A helical protein face that mixes greasy side chains with acids and bases poses a double problem: a binder has to cover the first without leaving the second short of polar partners. Here the target is an EexN family lipoprotein from Piscirickettsiaceae, and the binder is a nanobody. Every structure and outcome below comes from computer prediction, with nothing measured at the bench.

Target sequence: MIKNTSKLALAATVALLVGACSEATRSPDWYIQHTHAQANKFTECQQKPELKESPNCIAAVEAEVVISKGNEAIKAYLDEKGLKREL

Starting nanobody: EVQLVESGGGLVQPGGSLRLSCAASGSISNILQMAWYRQAPGKGRELVAGIRIFGGTQYADSVKGRFTISRDNAKNTLYLQMNSLRPEDTAVYYCAFLLILGGPIRFTDYWGQGTLVTVSS

In silico complex, binder last:
Amino acid sequence: MIKNTSKLALAATVALLVGACSEATRSPDWYIQHTHAQANKFTECQQKPELKESPNCIAAVEAEVVISKGNEAIKAYLDEKGLKREL
Amino acid sequence: EVQLVESGGGLVQPGGSLRLSCAASGSISNILQMAWYRQAPGKGRELVAGIRIFGGTQYADSVKGRFTISRDNAKNTLYLQMNSLRPEDTAVYYCAFLLILGGPIRFTDYWGQGTLVTVSS
């Protein structure tokens, strides 16, 4: 009972650091699958110019090339890659 | 090349309204977004409102409910209807088009020269 509290503390510390420190890196294909998330990221990247070179901002703008062509183009792009739109 | 010209700025009282226009000339293709930015004295340039070609509109929190962005596709013209104006809306307003370019440069913004909006009693 007495000796296992340190493992729980380390696990909690790691979880807090992950939750506070970073955002998952996403691909353009992921953003094409998740157009609500893409829209939110695209907006953020336009509002914060210091983020424009970040990997997620580059990916979100790359996804916009396909998304700007409309729903038929999105479907065709994802179908060719064996992916489906997730929202 | 694309040239953007803003108009509609001026002096207005608090609570008043103005409508900004941005006329685009030249050949325009591969537009991702049309947007209005503003720059107040001593501050950086900030996004006010944007309209994506597919995917709707966006607004800065400070202007939601008061400003409306719109476009006329037939004329390549962008508008900003500004209602319930406040002194803090005083700025130079710029229109910007985000375009996709070929080659190694994937995208760039084209900017107008700006139009001054002054909100003062």

Residues are numbered sequentially along each chain, without an antibody scheme. Replacements are always in the binder, and each mutant is built on the reference, the best design so far.

## Mutant 1

Q33->V/R52->L/Y59->T alters CDR1 and CDR2. Q33 rests on target F42, and Y59 grazes target Q47. R52 hydrogen-bonds to target Q38, lies against A39 and F42, and salt-bridges to E64. Set against the starting design, this mutant is a weaker predicted binder. No reliable pose emerges. Leucine cannot supply arginine's polar bonds, a plausible cause among three changes.

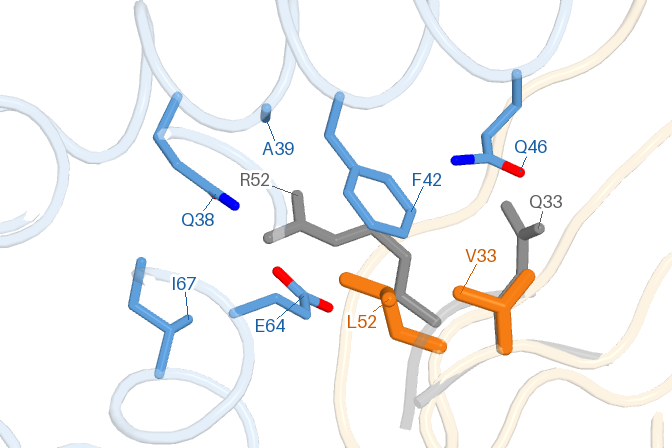
R52->L and Q33->V overlaid on the earlier pose near target Q38, F42 and E64, with old side chains gray, new ones orange and target residues blue. Throughout, dashed lines are the polar contacts of just the one model drawn; some don't hold up in repeat predictions, and the text doesn't count them.

## Mutant 2

In Q33->L/F54->R/I100->E, the outgoing residues touch target F42, S68/G70 and V65, respectively. What the trio produces is tighter predicted binding, and it becomes the reference. All three positions keep their partners, L33 adds target Q46, and binder I53 reaches S68, while R106 loses its packing on E62. Broader coverage may help, but the credit cannot be divided.

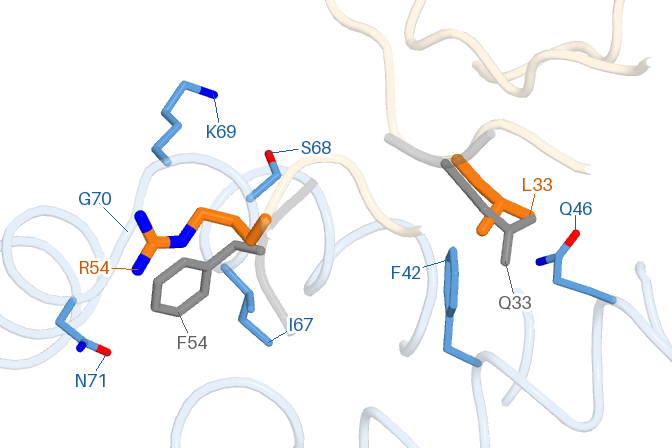
F54->R and Q33->L beside target F42, Q46, S68 and G70.

## Mutant 3

L32->F/R52->Y puts aromatic rings in place of the leucine on target E64 and V65 and the arginine bonded to Q38 and E64. The short version: likely much worse binding. The complex cannot be placed with confidence. Tyrosine lacks the charge to pair with E64, and either ring may crowd the helices.

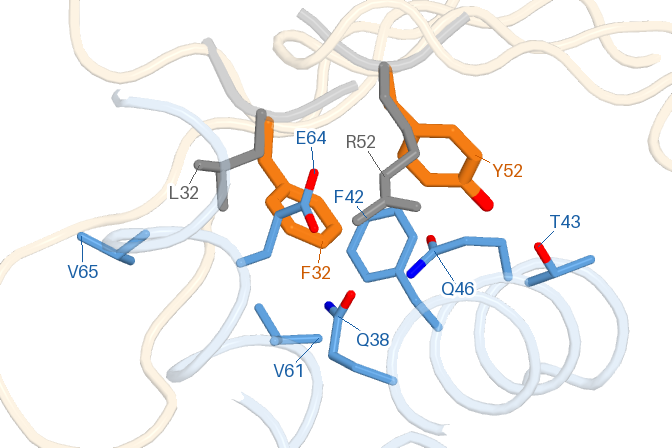
R52->Y and L32->F on the earlier pose, with target Q38, F42, E64 and V65.

## Mutant 4

D109->G removes the CDR3 carboxylate that pairs with target K52. This replacement in the binder greatly weakens modelled binding, leaving no dependable pose. As a lone change, it shows that the position matters. The lost salt bridge is the simplest explanation, though glycine may also loosen the loop.

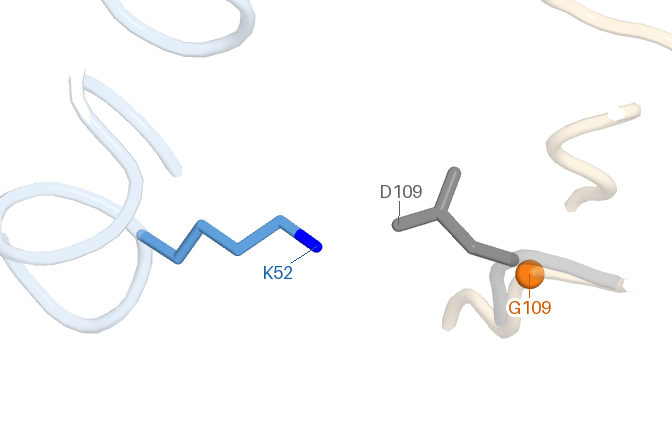
D109->G on the earlier pose, opposite target K52.

## Mutant 5

E100->M exchanges a CDR3 acid lying against target V65 for a neutral, flexible chain. Our model suggests that this hinders recognition of the target. Methionine still touches V65, but binder F107 loses that valine and R54 loses target G70. Covering V65 seems insufficient; the charge may help position the loop.

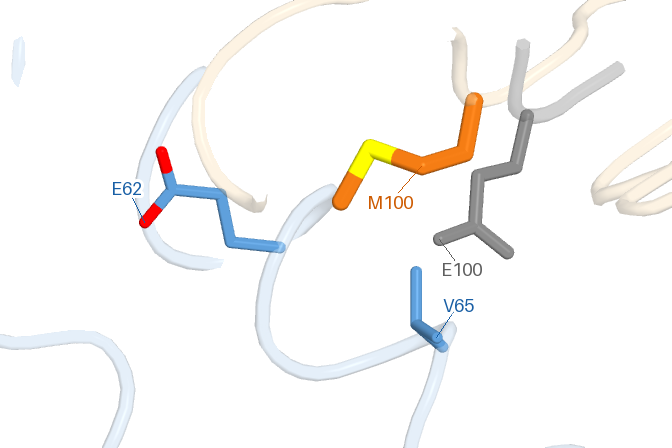
E100->M near target E62 and V65.

## Mutant 6

L32->T shortens the CDR1 side chain resting on target E64 and V65. For the complex, this is predicted to be an affinity-reducing change. The pose shifts: T32 sits on target S68, and binder Y37 and L47 form hydrogen bonds to T43 and H36. Meanwhile L33 leaves target F42 and Q46, and I53 leaves S68. Leucine's shape probably keeps the binder in register.

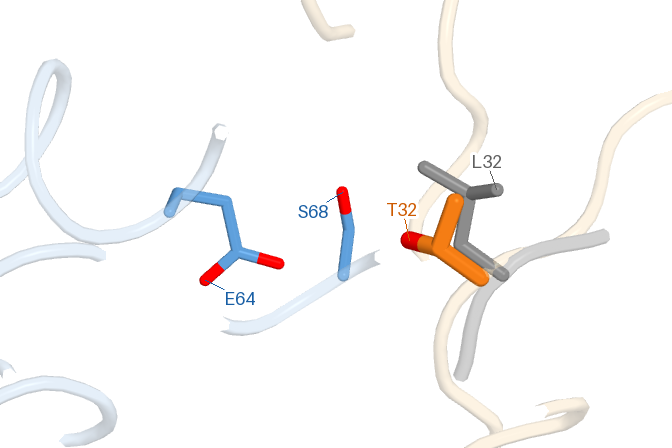
L32->T near target E64 and S68, with the old binder overlaid on the new pose.

## Mutant 7

L32->V/L33->P/L98->M replaces three leucines, the first on target E64 and V65, the second on F42 and Q46, and the third on F42. Compared with the reference, this is a far weaker predicted binder, with no convincing pose. Valine has a short reach, like threonine, and proline may distort CDR1.

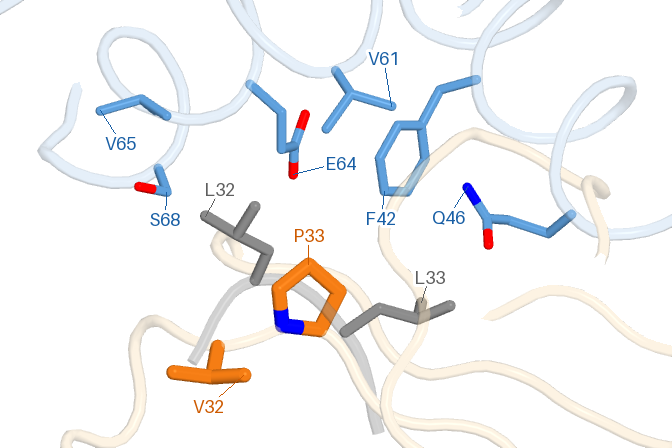
L32->V and L33->P on the earlier pose, facing target F42, Q46, E64 and V65.

## Mutant 8

R54->L takes a positive charge from CDR2, where it contacts target S68 and G70. The modelled result is tighter binding, making this the reference. L54 settles against target I67 and S68. Binder E100 gains a salt bridge to K69, L98 reaches V61 and Y37 meets P49, while I53, Q58 and F107 each give up a contact. Leucine plausibly suits nonpolar I67 and avoids placing a cation near K69.

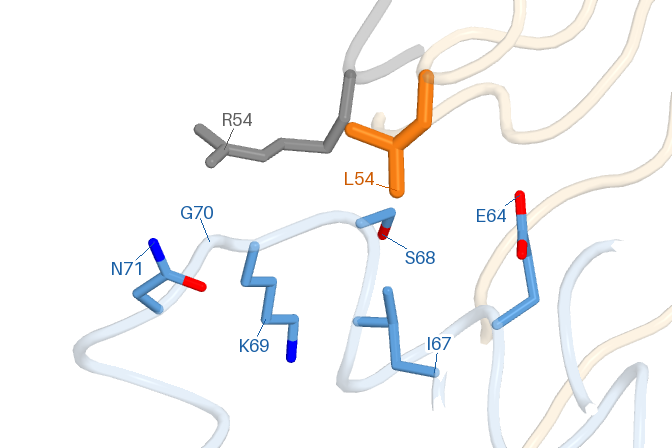
R54->L beside target I67, S68, K69 and G70.

## Mutant 9

R52->N/P104->I changes the arginine engaging target Q38, F42 and E64, and a CDR3 proline that skims V65, V66 and Y77. In brief: probably far worse binding. No trustworthy pose results. Asparagine is polar but short and uncharged, so it cannot reproduce the salt bridge; losing proline could also reshape CDR3.

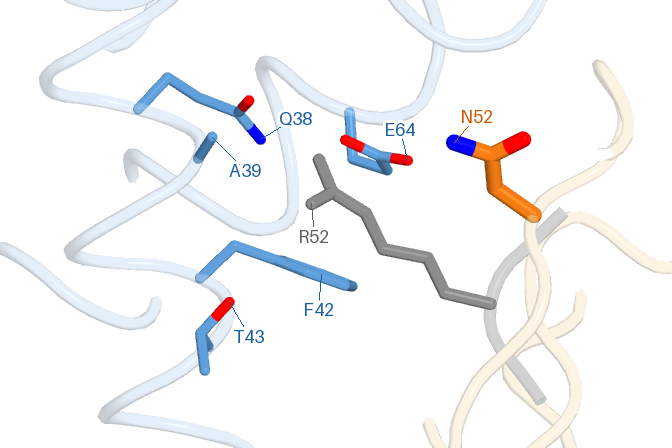
R52->N among target Q38, F42 and E64.

## Mutant 10

L33->Q/R52->N/D109->R alters the contact with target Q46 and the salt bridges to E64 and K52. These replacements sharply weaken predicted binding, and the pose is unresolved. Both ion pairs are removed, and R109 would bring a like charge toward target K52.

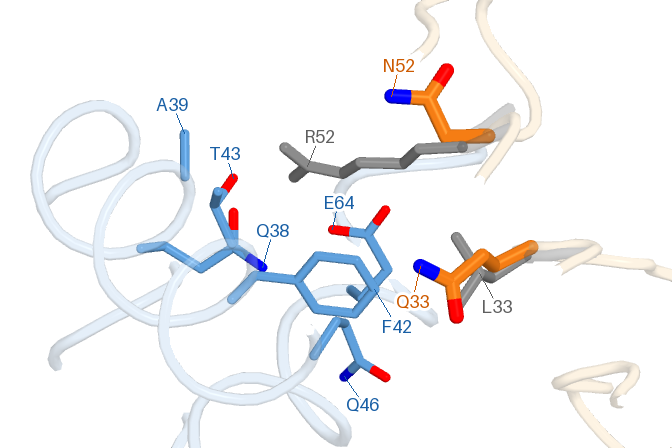
R52->N and L33->Q on the earlier pose, near target Q38, F42, Q46 and E64.

## Mutant 11

P104->A/R106->Y/D109->G changes two residues that only brush the target around V65, plus the partner of target K52. The model suggests severely hindered recognition, without a confident pose. D109->G is already costly alone, so little can be learned about the other two.

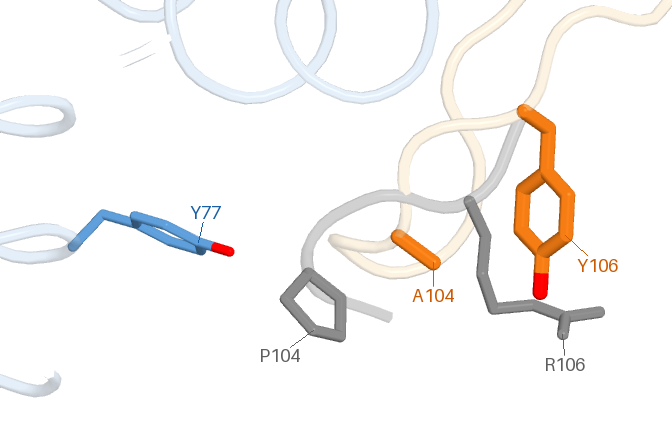
R106->Y and P104->A on the earlier pose, with target Y77.

## Mutant 12

E100->L/P104->H/F107->S stays within CDR3. E100 touches target V65 and pairs with K69, P104 makes glancing contacts, and F107 covers I58, V61 and E62. The combination is computed to be strongly affinity-reducing, and no pose is credible. Losing both an ion pair and an aromatic cover for the nonpolar patch could explain this.

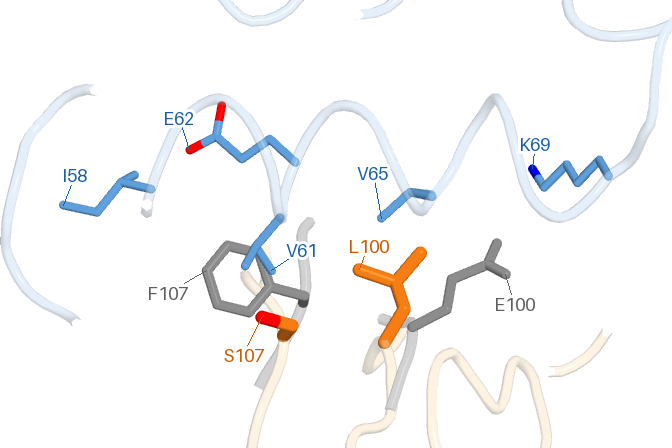
F107->S and E100->L with target I58, V61, E62, V65 and K69.

## Mutant 13

R106->S/T108->A trims two CDR3 residues: R106 grazes target V65, and T108 has no consistent partner. Against the reference, this mutant is a stronger predicted binder, and it is carried forward. S106 still grazes V65, and A108 makes no steady contact. The contacts do not explain the gain.

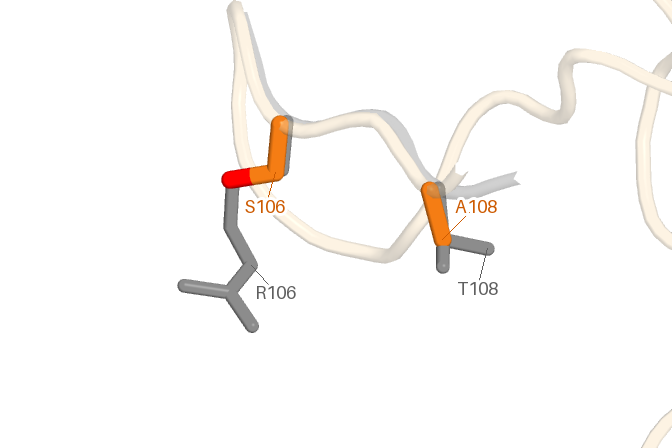
R106->S and T108->A, with no target residue near enough to draw.

## Mutant 14

In L33->A/G55->S/Q58->E, L33 rests on target Q46, G55 has no lasting contact, and Q58 brushes T43 and Q47. The calculation gives tighter binding, so this becomes the reference. E58 hydrogen-bonds to target Q47, and binder W111 meets K52. A33 only skims F42 and Q46, S55 stays unengaged, and binder L47 loses Q46. The carboxylate is a good acceptor for glutamine's amide and may contribute, but it is not tested alone.

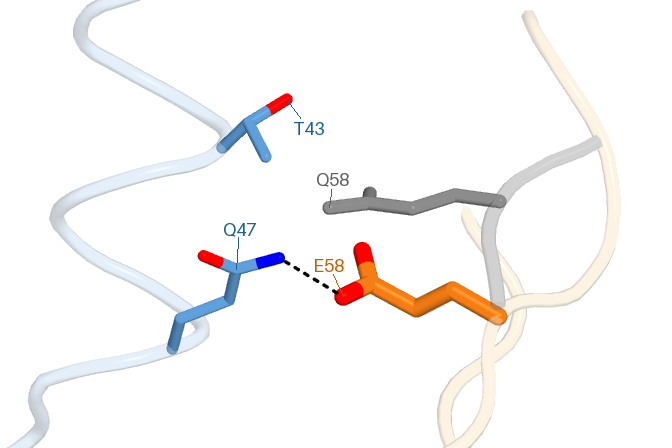
Q58->E beside target T43 and Q47.

## Mutant 15

R52->Y/L54->Y/S106->D replaces the arginine on target Q38, F42 and E64, a leucine now only skimming E64, I67 and S68, and a serine grazing N4 and V65. The short version: likely much worse binding. The pose is uncertain. Loss of R52 is again a suspect, though it has never been changed alone.

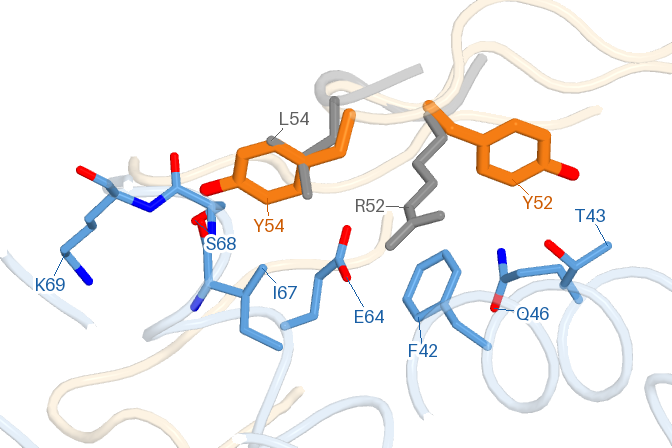
R52->Y and L54->Y on the earlier pose, near target F42, E64, I67 and S68.

## Mutant 16

L98->N/F107->V alters the leucine on target F42 and V61 and the ring on I58, V61 and E62. The pair greatly weakens modelled binding, with no reliable pose. A polar amide and a smaller side chain probably leave this greasy surface poorly covered.

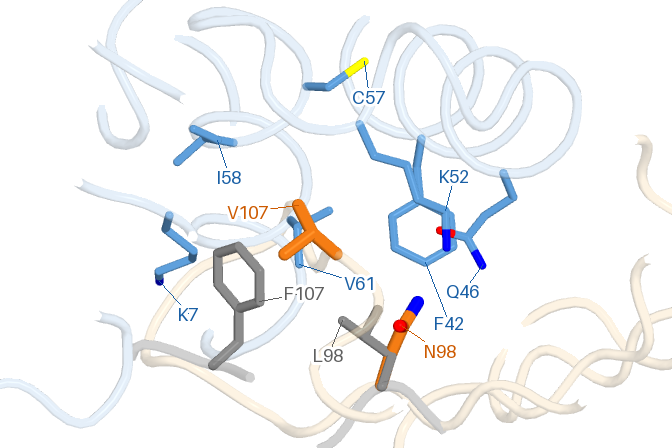
F107->V and L98->N on the earlier pose, facing target F42, I58 and V61.

## Mutant 17

S106->L enlarges a residue in slight contact with target N4 and V65. Our model suggests that this badly hinders recognition, and it finds no confident pose. Arginine was accommodated here earlier, so size alone is an unlikely cause. A branched, nonpolar chain may favor a different CDR3 conformation.

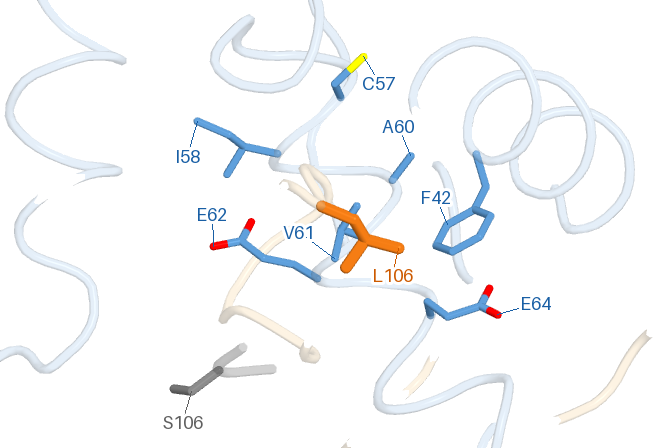
S106->L on the earlier pose, near target I58, V61 and E62.

## Mutant 18

In L54->T/E100->H/L101->N, L54 skims target E64, I67 and S68, E100 touches V65 and pairs with K69, and L101 has no steady partner. The predicted change is strongly affinity-reducing. T54 hydrogen-bonds to target E64 and touches S68, H100 keeps V65 without the salt bridge, and N101 stays unengaged. Binder Y37 and W111 lose target K52, and L32 loses E64. The new hydrogen bond apparently cannot offset these losses.

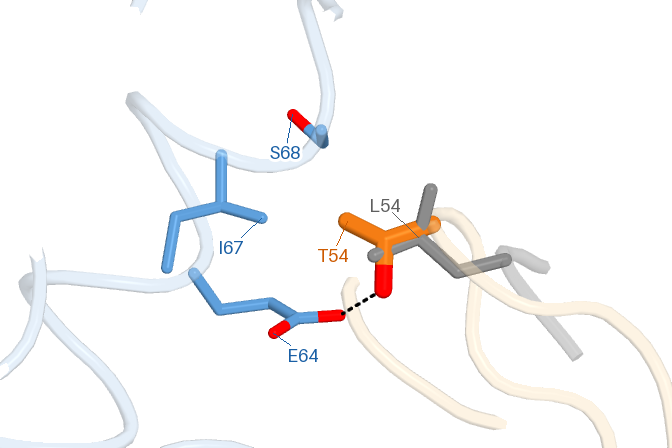
L54->T near target E64, I67 and S68.

## What the target wants

Mutant 14 is the best design overall, predicted to bind far better than the start, with a confidently modelled interface. It carries Q33->A/F54->L/G55->S/Q58->E/I100->E/R106->S/T108->A.

Final nanobody: EVQLVESGGGLVQPGGSLRLSCAASGSISNILAMAWYRQAPGKGRELVAGIRILSGTEYADSVKGRFTISRDNAKNTLYLQMNSLRPEDTAVYYCAFLLELGGPISFADYWGQGTLVTVSS

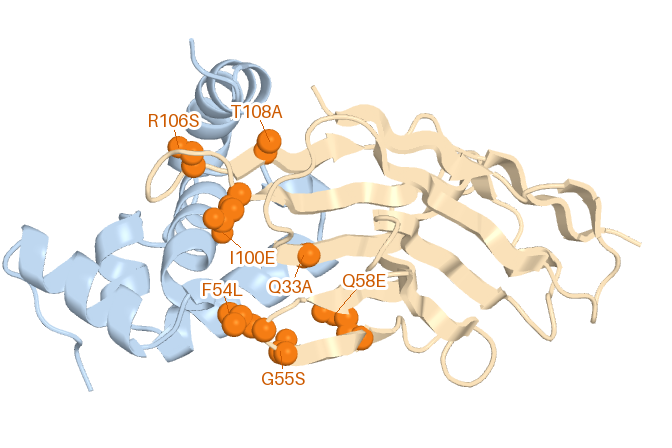
The final complex, with the target pale blue, the binder pale orange and side chains that differ from the start as orange spheres.

The predictions favor nonpolar packing framed by matched charges. Binder L32, L98 and F107 cover target F42, I58, V61 and V65, while I105 lies against P28, E62 and Y77. Position 52 wants a long cation for target Q38 and E64, and positions 100 and 109 want acids for target K69 and K52. Binder E58 hydrogen-bonds to target Q47, and framework Y37, R45, L47 and W111 line the target stretch from Q46 to K52.

Single replacements give the firmest guidance: keep L32, E100 and D109, prefer leucine to arginine at 54, and avoid leucine at 106. The case for R52, L98 and F107 rests on combined changes. Within that limit, the predictions argue against removing the salt bridges or making the central packing residues smaller or more polar.